The target is an acyl dehydratase from Natrialbaceae.

Target sequence: MADATDRIRFADLEIGHEVVTHSRTITEADVREFAGVSGDFNPLHLSESYTADLPFGEPIAHGALLFAVTTGLLWQYRHERPETVAFYGVDSLRFTEPVTMGTTVHAESELIEKEPRDHPVGDGVARYETRLVTDGGTVAISCELLTLVR

Starting binder sequence: DDDDDDVVVDVDVEVDEDEDGDVSVSLRAVFPLNKGDRNNDEAEQKFQEAMAQIEQAFEDYQAENGDDNEQARQAFMAMMMFMMAQYRAFLASS

Here is the predicted structure of the unmutated complex.
């Protein structure tokens, strides 16, 4: 009778619950694929000569790629999953420090608020303080993710 | 009157810039993670409306603040791609 897919209902969500994901390394391949998919070929991300005289001295990852990595790491986390029925929004998305190729990152989140809602598809909105953090301890992304939970 | 269909999109984009030029962007939009019996044509219309609102908010930001803030450009790109990913996941779900 083991059920590996038990979900946590909105009423059972606990304020202060934290997630720390496994890590992954941001690579040149990630950035080149993202440029192709997004159409964002800005030399800030792709040209060593363009970036050599900038403060970071080398190409940096797209902020939008890093946000996708953040949500991907959280989605792959499979422990104590809420019964999420929809994404509700994102508050205060910021790209706080650049990330260069070769940098290893992980995502962190904390449930900081839950609010019951009269919503057609869910019982309430959960708000997660969310960060993408480098191995050096630098925060590269901060935001609050909002989800609709049943 | 908000529709209580399973596809609910109410896009609100806020941009805030502090004294250091750091930009934050907020987005509200709802696409269910599972389609069920939902209508694809309505979802496409709502998706297109959401994308147009995000694009308009970015144009308004640029008109007021200029077009040289890379953090802002990346934040708006992230919002548009996030919305597209949600819509594609909606279409692919069953």
């Amino acid at each position: 009778m083991a059920d590996a897919t038990d979900r946590i209902r909105f009423a059972d969500l606990e304020i202060g619950h934290e997630v720390v994901t496994h890590s992954r390394t941001i690579t040149e391949a990630d950035v080149r694929e993202f440029a192709g998919v997004s159409g964002d070929f800005n030399p800030l991300h792709l040209s060593e000569s363009y970036t050599a005289d900038l403060p970071f001295g080398e190409p940096i990852a797209h902020g939008a790629l890093l946000f996708a990595v953040t949500t991907g790491l959280l989605w792959q986390y499979r422990h104590e999953r809420p019964e999420t029925v929809a994404f509700y929004g994102v508050d205060s998305l910021r790209f706080t420090e650049p990330v260069t190729m070769g940098t290893t990152v992980h995502a962190e989140s904390e449930l900081i608020e839950k609010e019951p809602r009269d919503h057609p598809v869910g019982d309430g909105v959960a708000r997660y303080e969310t960060r993408l953090v480098t191995d050096g301890g630098t925060v590269a992304i901060s935001c609050e993710l909002l989800t609709l939970v049943r | 009157d908000d529709d209580d269909d399973d596809v609910v999109v109410d896009v609100d984009v806020e941009v805030d810039e502090d004294e250091d030029g750091d930009v934050s962007v907020s987005l509200r939009a709802v696409f269910p993670l599972n389609k069920g019996d939902r209508n694809n044509d309505e979802a496409e219309q709502k998706f297109q409306e959401a994308m147009a609102q995000i694009e308009q908010a970015f144009e308004d930001y640029q008109a007021e603040n200029g077009d040289d803030n890379e953090q802002a450009r990346q934040a708006f790109m992230a919002m548009m791609m996030f919305m597209m990913a949600q819509y594609r996941a909606f279409l692919a779900s069953s």

Every structure and binding change here is a model's prediction for that variant, not a measurement.

With D4I+S24N+E70F in the binder, predicted binding suffers badly. I4 finds target H119, V121 and L148, while N24 hydrogen-bonds to target R94 but gives up serine's contact with S92. F70 cannot keep glutamate's hydrogen bond to target H45, and nearby binder Q74 loses its bonds to target D40 and A64. That polar patch may be the problem, though the three changes can't be separated.

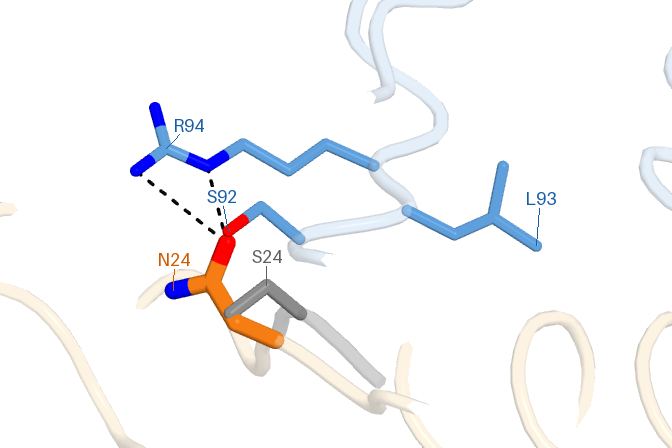
S24N beside target S92, L93 and R94, with the old side chain gray, the new one orange and target residues blue. The close-ups each come from a single predicted structure, whose polar contacts are dashed; the discussion ignores those that don't recur across predictions.

Modelled engagement by the Q74F variant wanes sharply. From the binder's second helix, Q74 hydrogen-bonds to target D40 and the backbone of G63 and A64, and lies against H62 and F95. Phenylalanine's larger ring can make none of those bonds, which probably explains why the model no longer places the binder reliably.

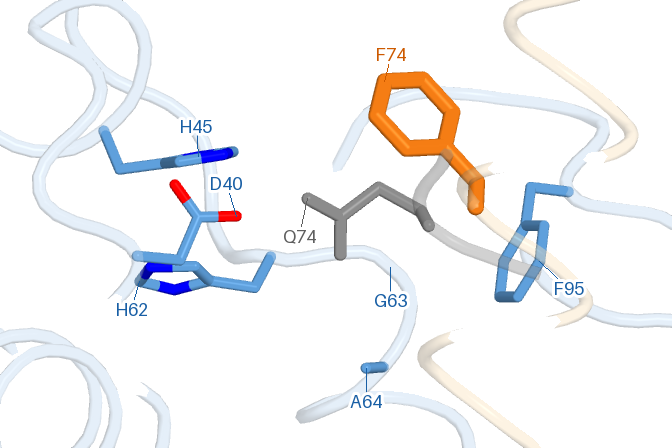
Q74F with target D40, H45, H62, G63, A64 and F95.

Upon L27F+V30A, the binder is predicted to retain its affinity. F27, in its second strand, keeps the backbone bond to target V90 and adds side-chain contact there, while binder M79 loses touch with V90. In the following loop, A30 meets target Y88 just as valine does. The starting design remains the baseline.

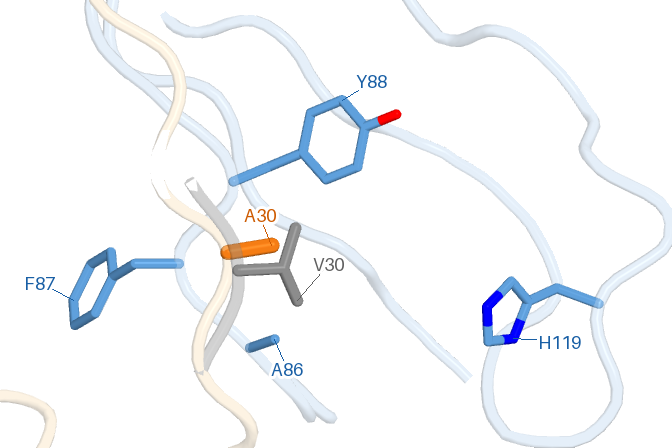
V30A with target A86, F87, Y88 and H119.

As for Q53A, predicted binding is unaffected. Neither side chain at this position in the binder's first helix makes lasting contact with the target, so there is little to gain or lose. The change is not kept.

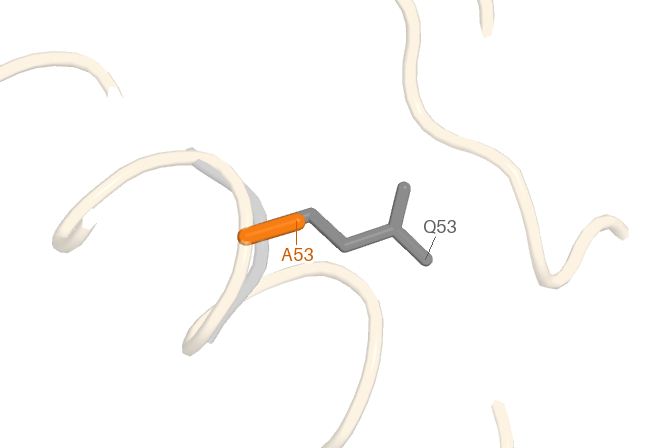
Q53A, with no target residue near enough to draw.

Computed engagement by D16E+V23Y+V25T wanes. Position 16 is off the interface, but the other two lie in the strand that pairs with the target. Y23 loses valine's faint contact with target L93 and R94, T25 loses the backbone bond to L93, and binder S26 lets go of target D91 and S92. This end of the pairing seems to peel away, though no one change can be blamed.

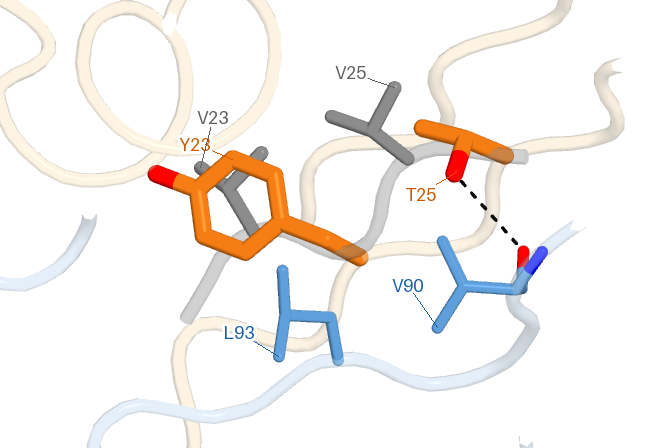
V25T and V23Y with target V90 and L93, the old binder overlaid on the new pose.

Modelling suggests that R28D+M77K costs the binder affinity. R28 forms a salt bridge with target D91 and rests on Y88 and L146, whereas aspartate only grazes Y88 and brings a like charge toward D91. K77 keeps methionine's contacts with target D40 and A64, but adds a charge beside a greasy patch. Either change could be responsible.

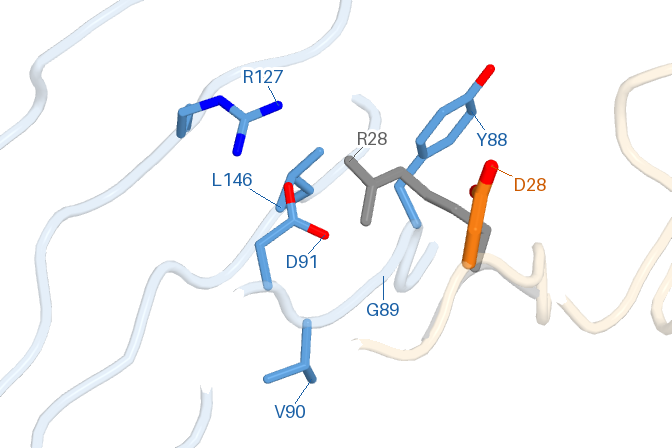
R28D with target Y88, G89, V90, D91, R127 and L146.

For R28P+A75L+Q86V, predicted binding suffers heavily. L75 reaches target L93 and R94 as well as alanine's partner F95, and V86 still meets target F87. P28 drops the salt bridge, and backbone bonds shift: binder V30 replaces A29 opposite target Y88, and binder L33 loses its bond to target V85. Proline has no backbone NH and fits strands poorly, making it the likeliest suspect.

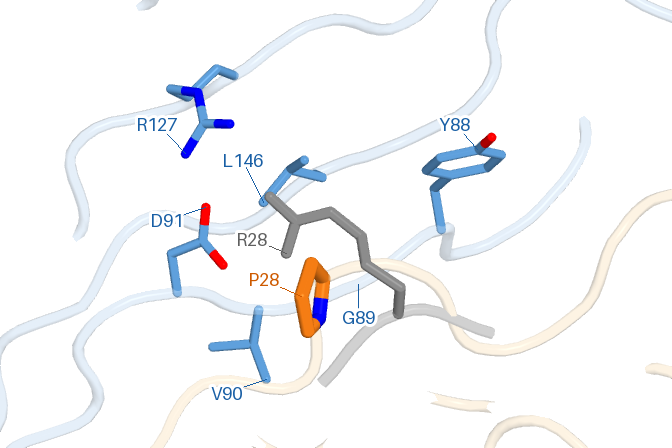
R28P with target Y88, G89, V90, D91, R127 and L146.

Predicted engagement by the V7F variant intensifies. Neither valine nor phenylalanine steadily touches the target from this loop near the binder's N-terminus, so the contacts don't explain the gain. V7F joins the baseline.

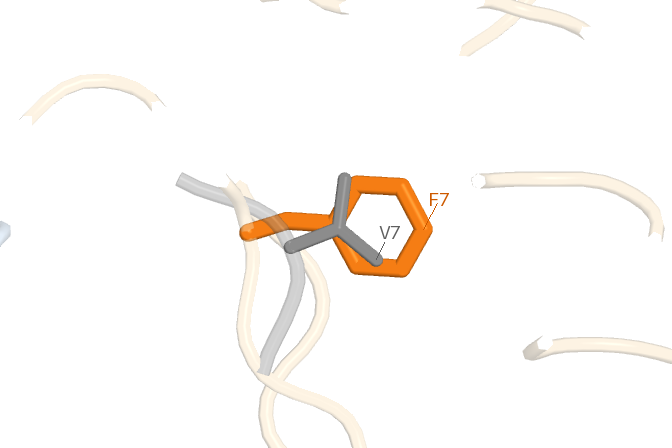
V7F, with no target residue within drawing range.

Upon V9E, the binder is expected to keep about the same affinity. Valine in this loop has no regular partner, and glutamate merely brushes target Y88. Elsewhere, binder M79 slips off target F67. The baseline stays put.

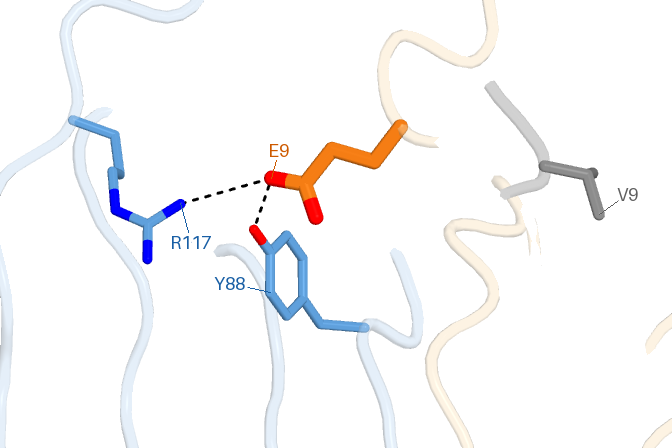
V9E with target Y88 and R117, the old binder overlaid on the new pose.

With R28K, modelled binding is unaffected. Lysine still lies against target Y88, but loses both the salt bridge to D91 and arginine's awkward closeness to target R127. Those effects may cancel, and the salt bridge itself appears dispensable. The baseline keeps arginine.

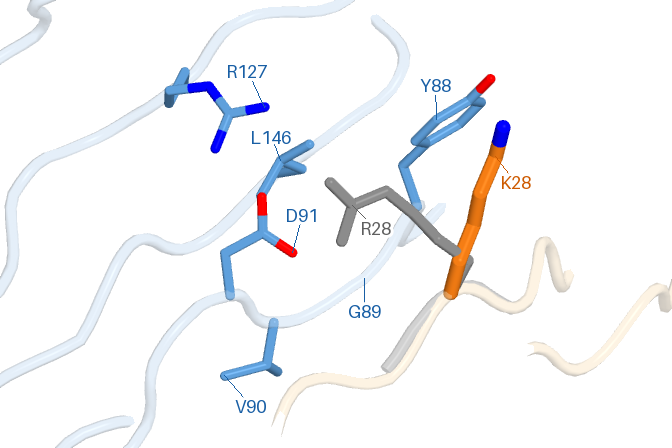
R28K with target Y88, G89, V90, D91, R127 and L146.

Computed engagement by V9E+A75L intensifies. E9 only skims target Y88 and H119. Where A75 hardly reaches target L93 and F95, leucine settles against both and R94, and binder Q71 gains a hydrogen bond to the F95 backbone. Since V9E alone is neutral, leucine filling this largely hydrophobic space probably drives the gain, though the two may cooperate. Both enter the baseline.

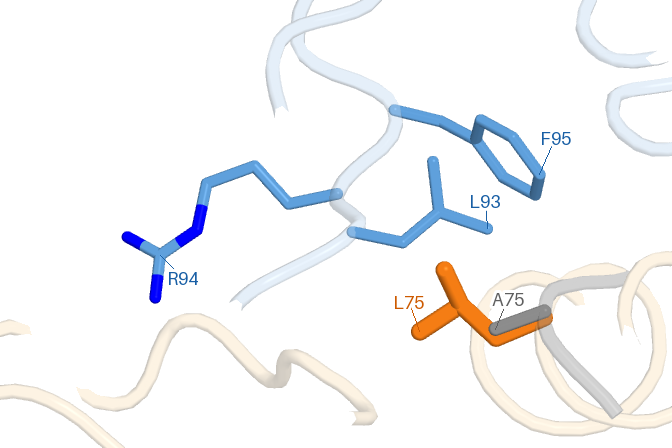
A75L with target L93, R94 and F95.

Modelling suggests that the binder loses affinity upon D6S+L33Q. S6 gives up aspartate's contact with target V121 and just grazes H119. L33, in the loop after the pairing strand, covers target W75, T84, V85 and A86, while glutamine holds only the last two. Binder F31 also loses its backbone bond to target F87. A polar side chain may anchor this loop less well, though D6S could contribute.

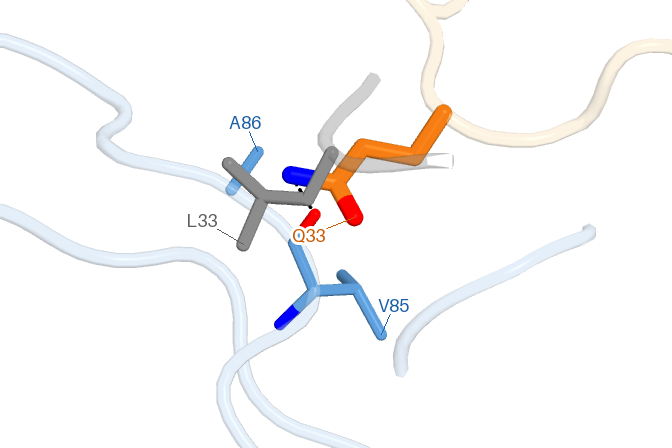
L33Q with target V85 and A86, the old binder overlaid on the new pose.

In the case of V25I+F31L+Q48E, predicted binding improves. I25 keeps the backbone bonds to target S92 and L93, and its extra carbon comes with side-chain contact to L93. L31 preserves the backbone bond to target F87, and position 48 stays off the interface. Binder E9 also gains a salt bridge to target R117, and binder E70 bonds to target H45. The credit can't be divided, and all three changes join the baseline.

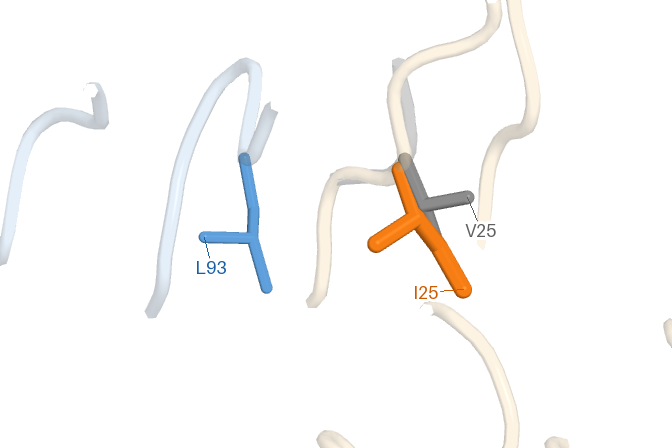
V25I beside target L93.

Modelled engagement by L27F+M79L wanes. F27 keeps the backbone bond to target V90 but loses leucine's contact with F87. On the helix, M79 reaches target F67 and V90, while the shorter, branched leucine holds neither. Binder E70 also loses its bond to target H45, so there are several possible causes.

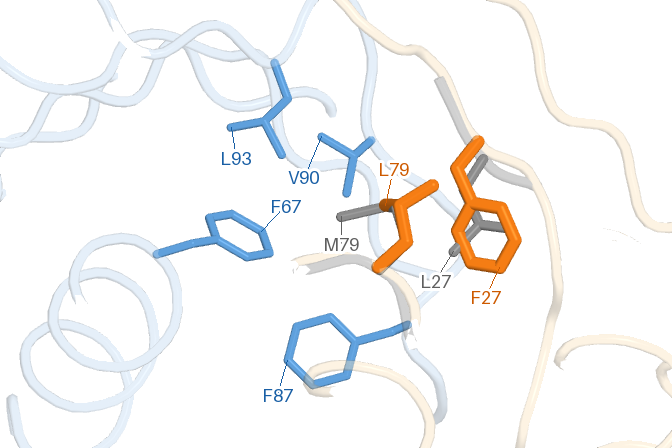
L27F and M79L with target F67, F87, V90 and L93.

Upon L27F alone, the binder is predicted to lose a great deal of affinity. F27 still meets target F87 and bonds to the V90 backbone, so lost contacts don't explain it. The ring may crowd the space between strand, helix and target, which would fit the milder loss alongside M79L. It is tolerated with V30A in the starting design, so its cost seems to depend on its surroundings.

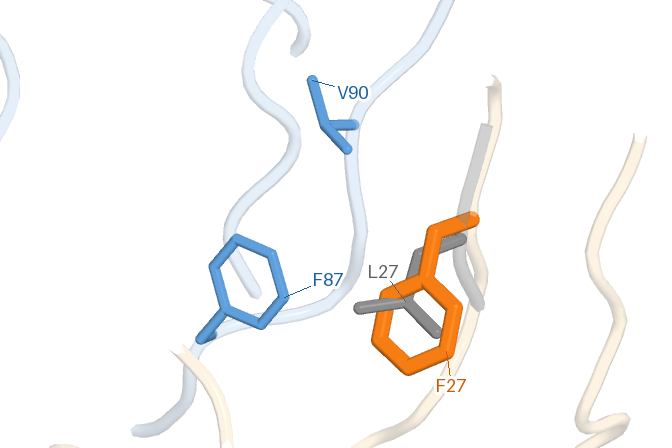
L27F with target F87 and V90.

With I25A+M79A, predicted binding suffers severely. A25 keeps its backbone bonds but loses side-chain contact with target L93, and A79 reaches neither F67 nor V90. Farther off, binder F7 and E9 let go of target V121, Y88 and R117. Shrinking both side chains probably hollows out the hydrophobic center of the interface.

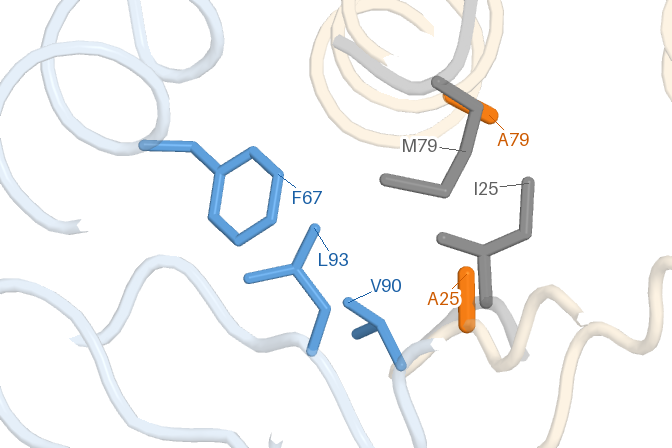
I25A and M79A with target F67, V90 and L93.

Computed engagement by A29L+M79R+Q86R wanes drastically, leaving no trustworthy pose. In the baseline, A29 makes a backbone bond to target Y88, M79 sits against F67 and V90, and Q86 brushes F87. Burying arginine's charge at 79 is a plausible cause, but bulk at 29 or charge at 86 could matter too.

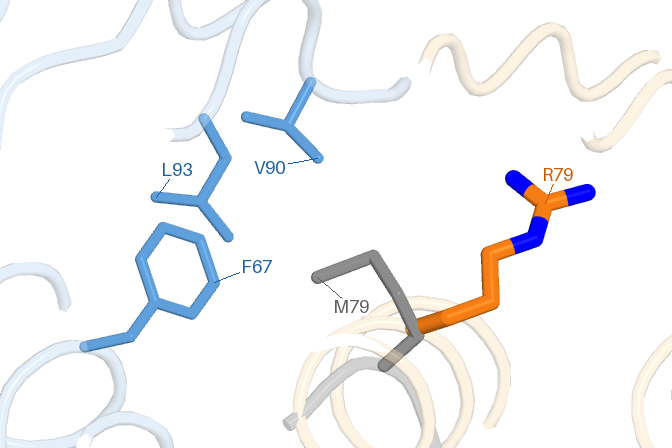
M79R with target F67, V90 and L93.

The best design overall is V7F+V9E+V25I+F31L+Q48E+A75L, with a confidently modelled interface and predicted binding far better than the start.

Final binder sequence: DDDDDDFVEDVDVEVDEDEDGDVSISLRAVLPLNKGDRNNDEAEQKFEEAMAQIEQAFEDYQAENGDDNEQARQLFMAMMMFMMAQYRAFLASS

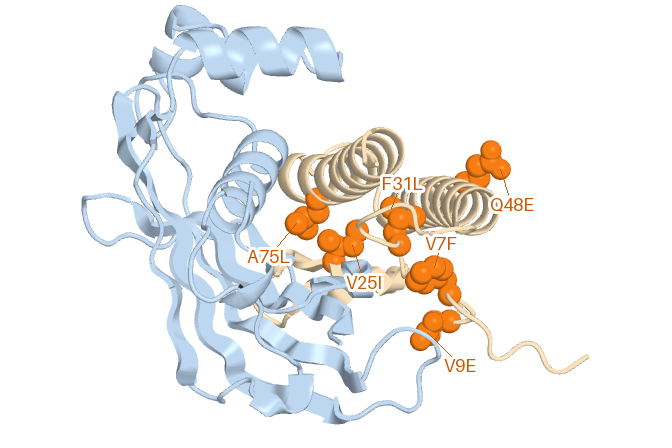
The final complex, with the target pale blue, the binder pale orange and side chains that differ from the start as orange spheres.

The predictions favor a binder whose strand and following loop, positions 24 to 33, pair backbone to backbone with the target between V85 and L93, while a helix covers the adjoining hydrophobic surface. That calls for aliphatic side chains: isoleucine at 25 against target L93, leucine at 27 against F87, leucine at 33 against W75, and leucine at 75 against L93 and F95. Position 79 appears to suit a sizeable nonpolar residue, with A78, M81 and F82 completing the cover over target F34, F67 and F87.

On the polar side, the predictions favor glutamine at binder position 74 for target D40, G63 and A64, and the best design keeps E70 for target H45. Arginine and lysine both serve at 28. Binder F7 and E9 end up against target V121 and R117, though the reason F7 helps is unclear.

The clearest things to avoid are phenylalanine at 74 and, in the best design, at 27. On weaker evidence from combined changes, the predictions also disfavor proline or aspartate at 28, polar residues at 25 or 33, alanine at both 25 and 79, and a charge at 79.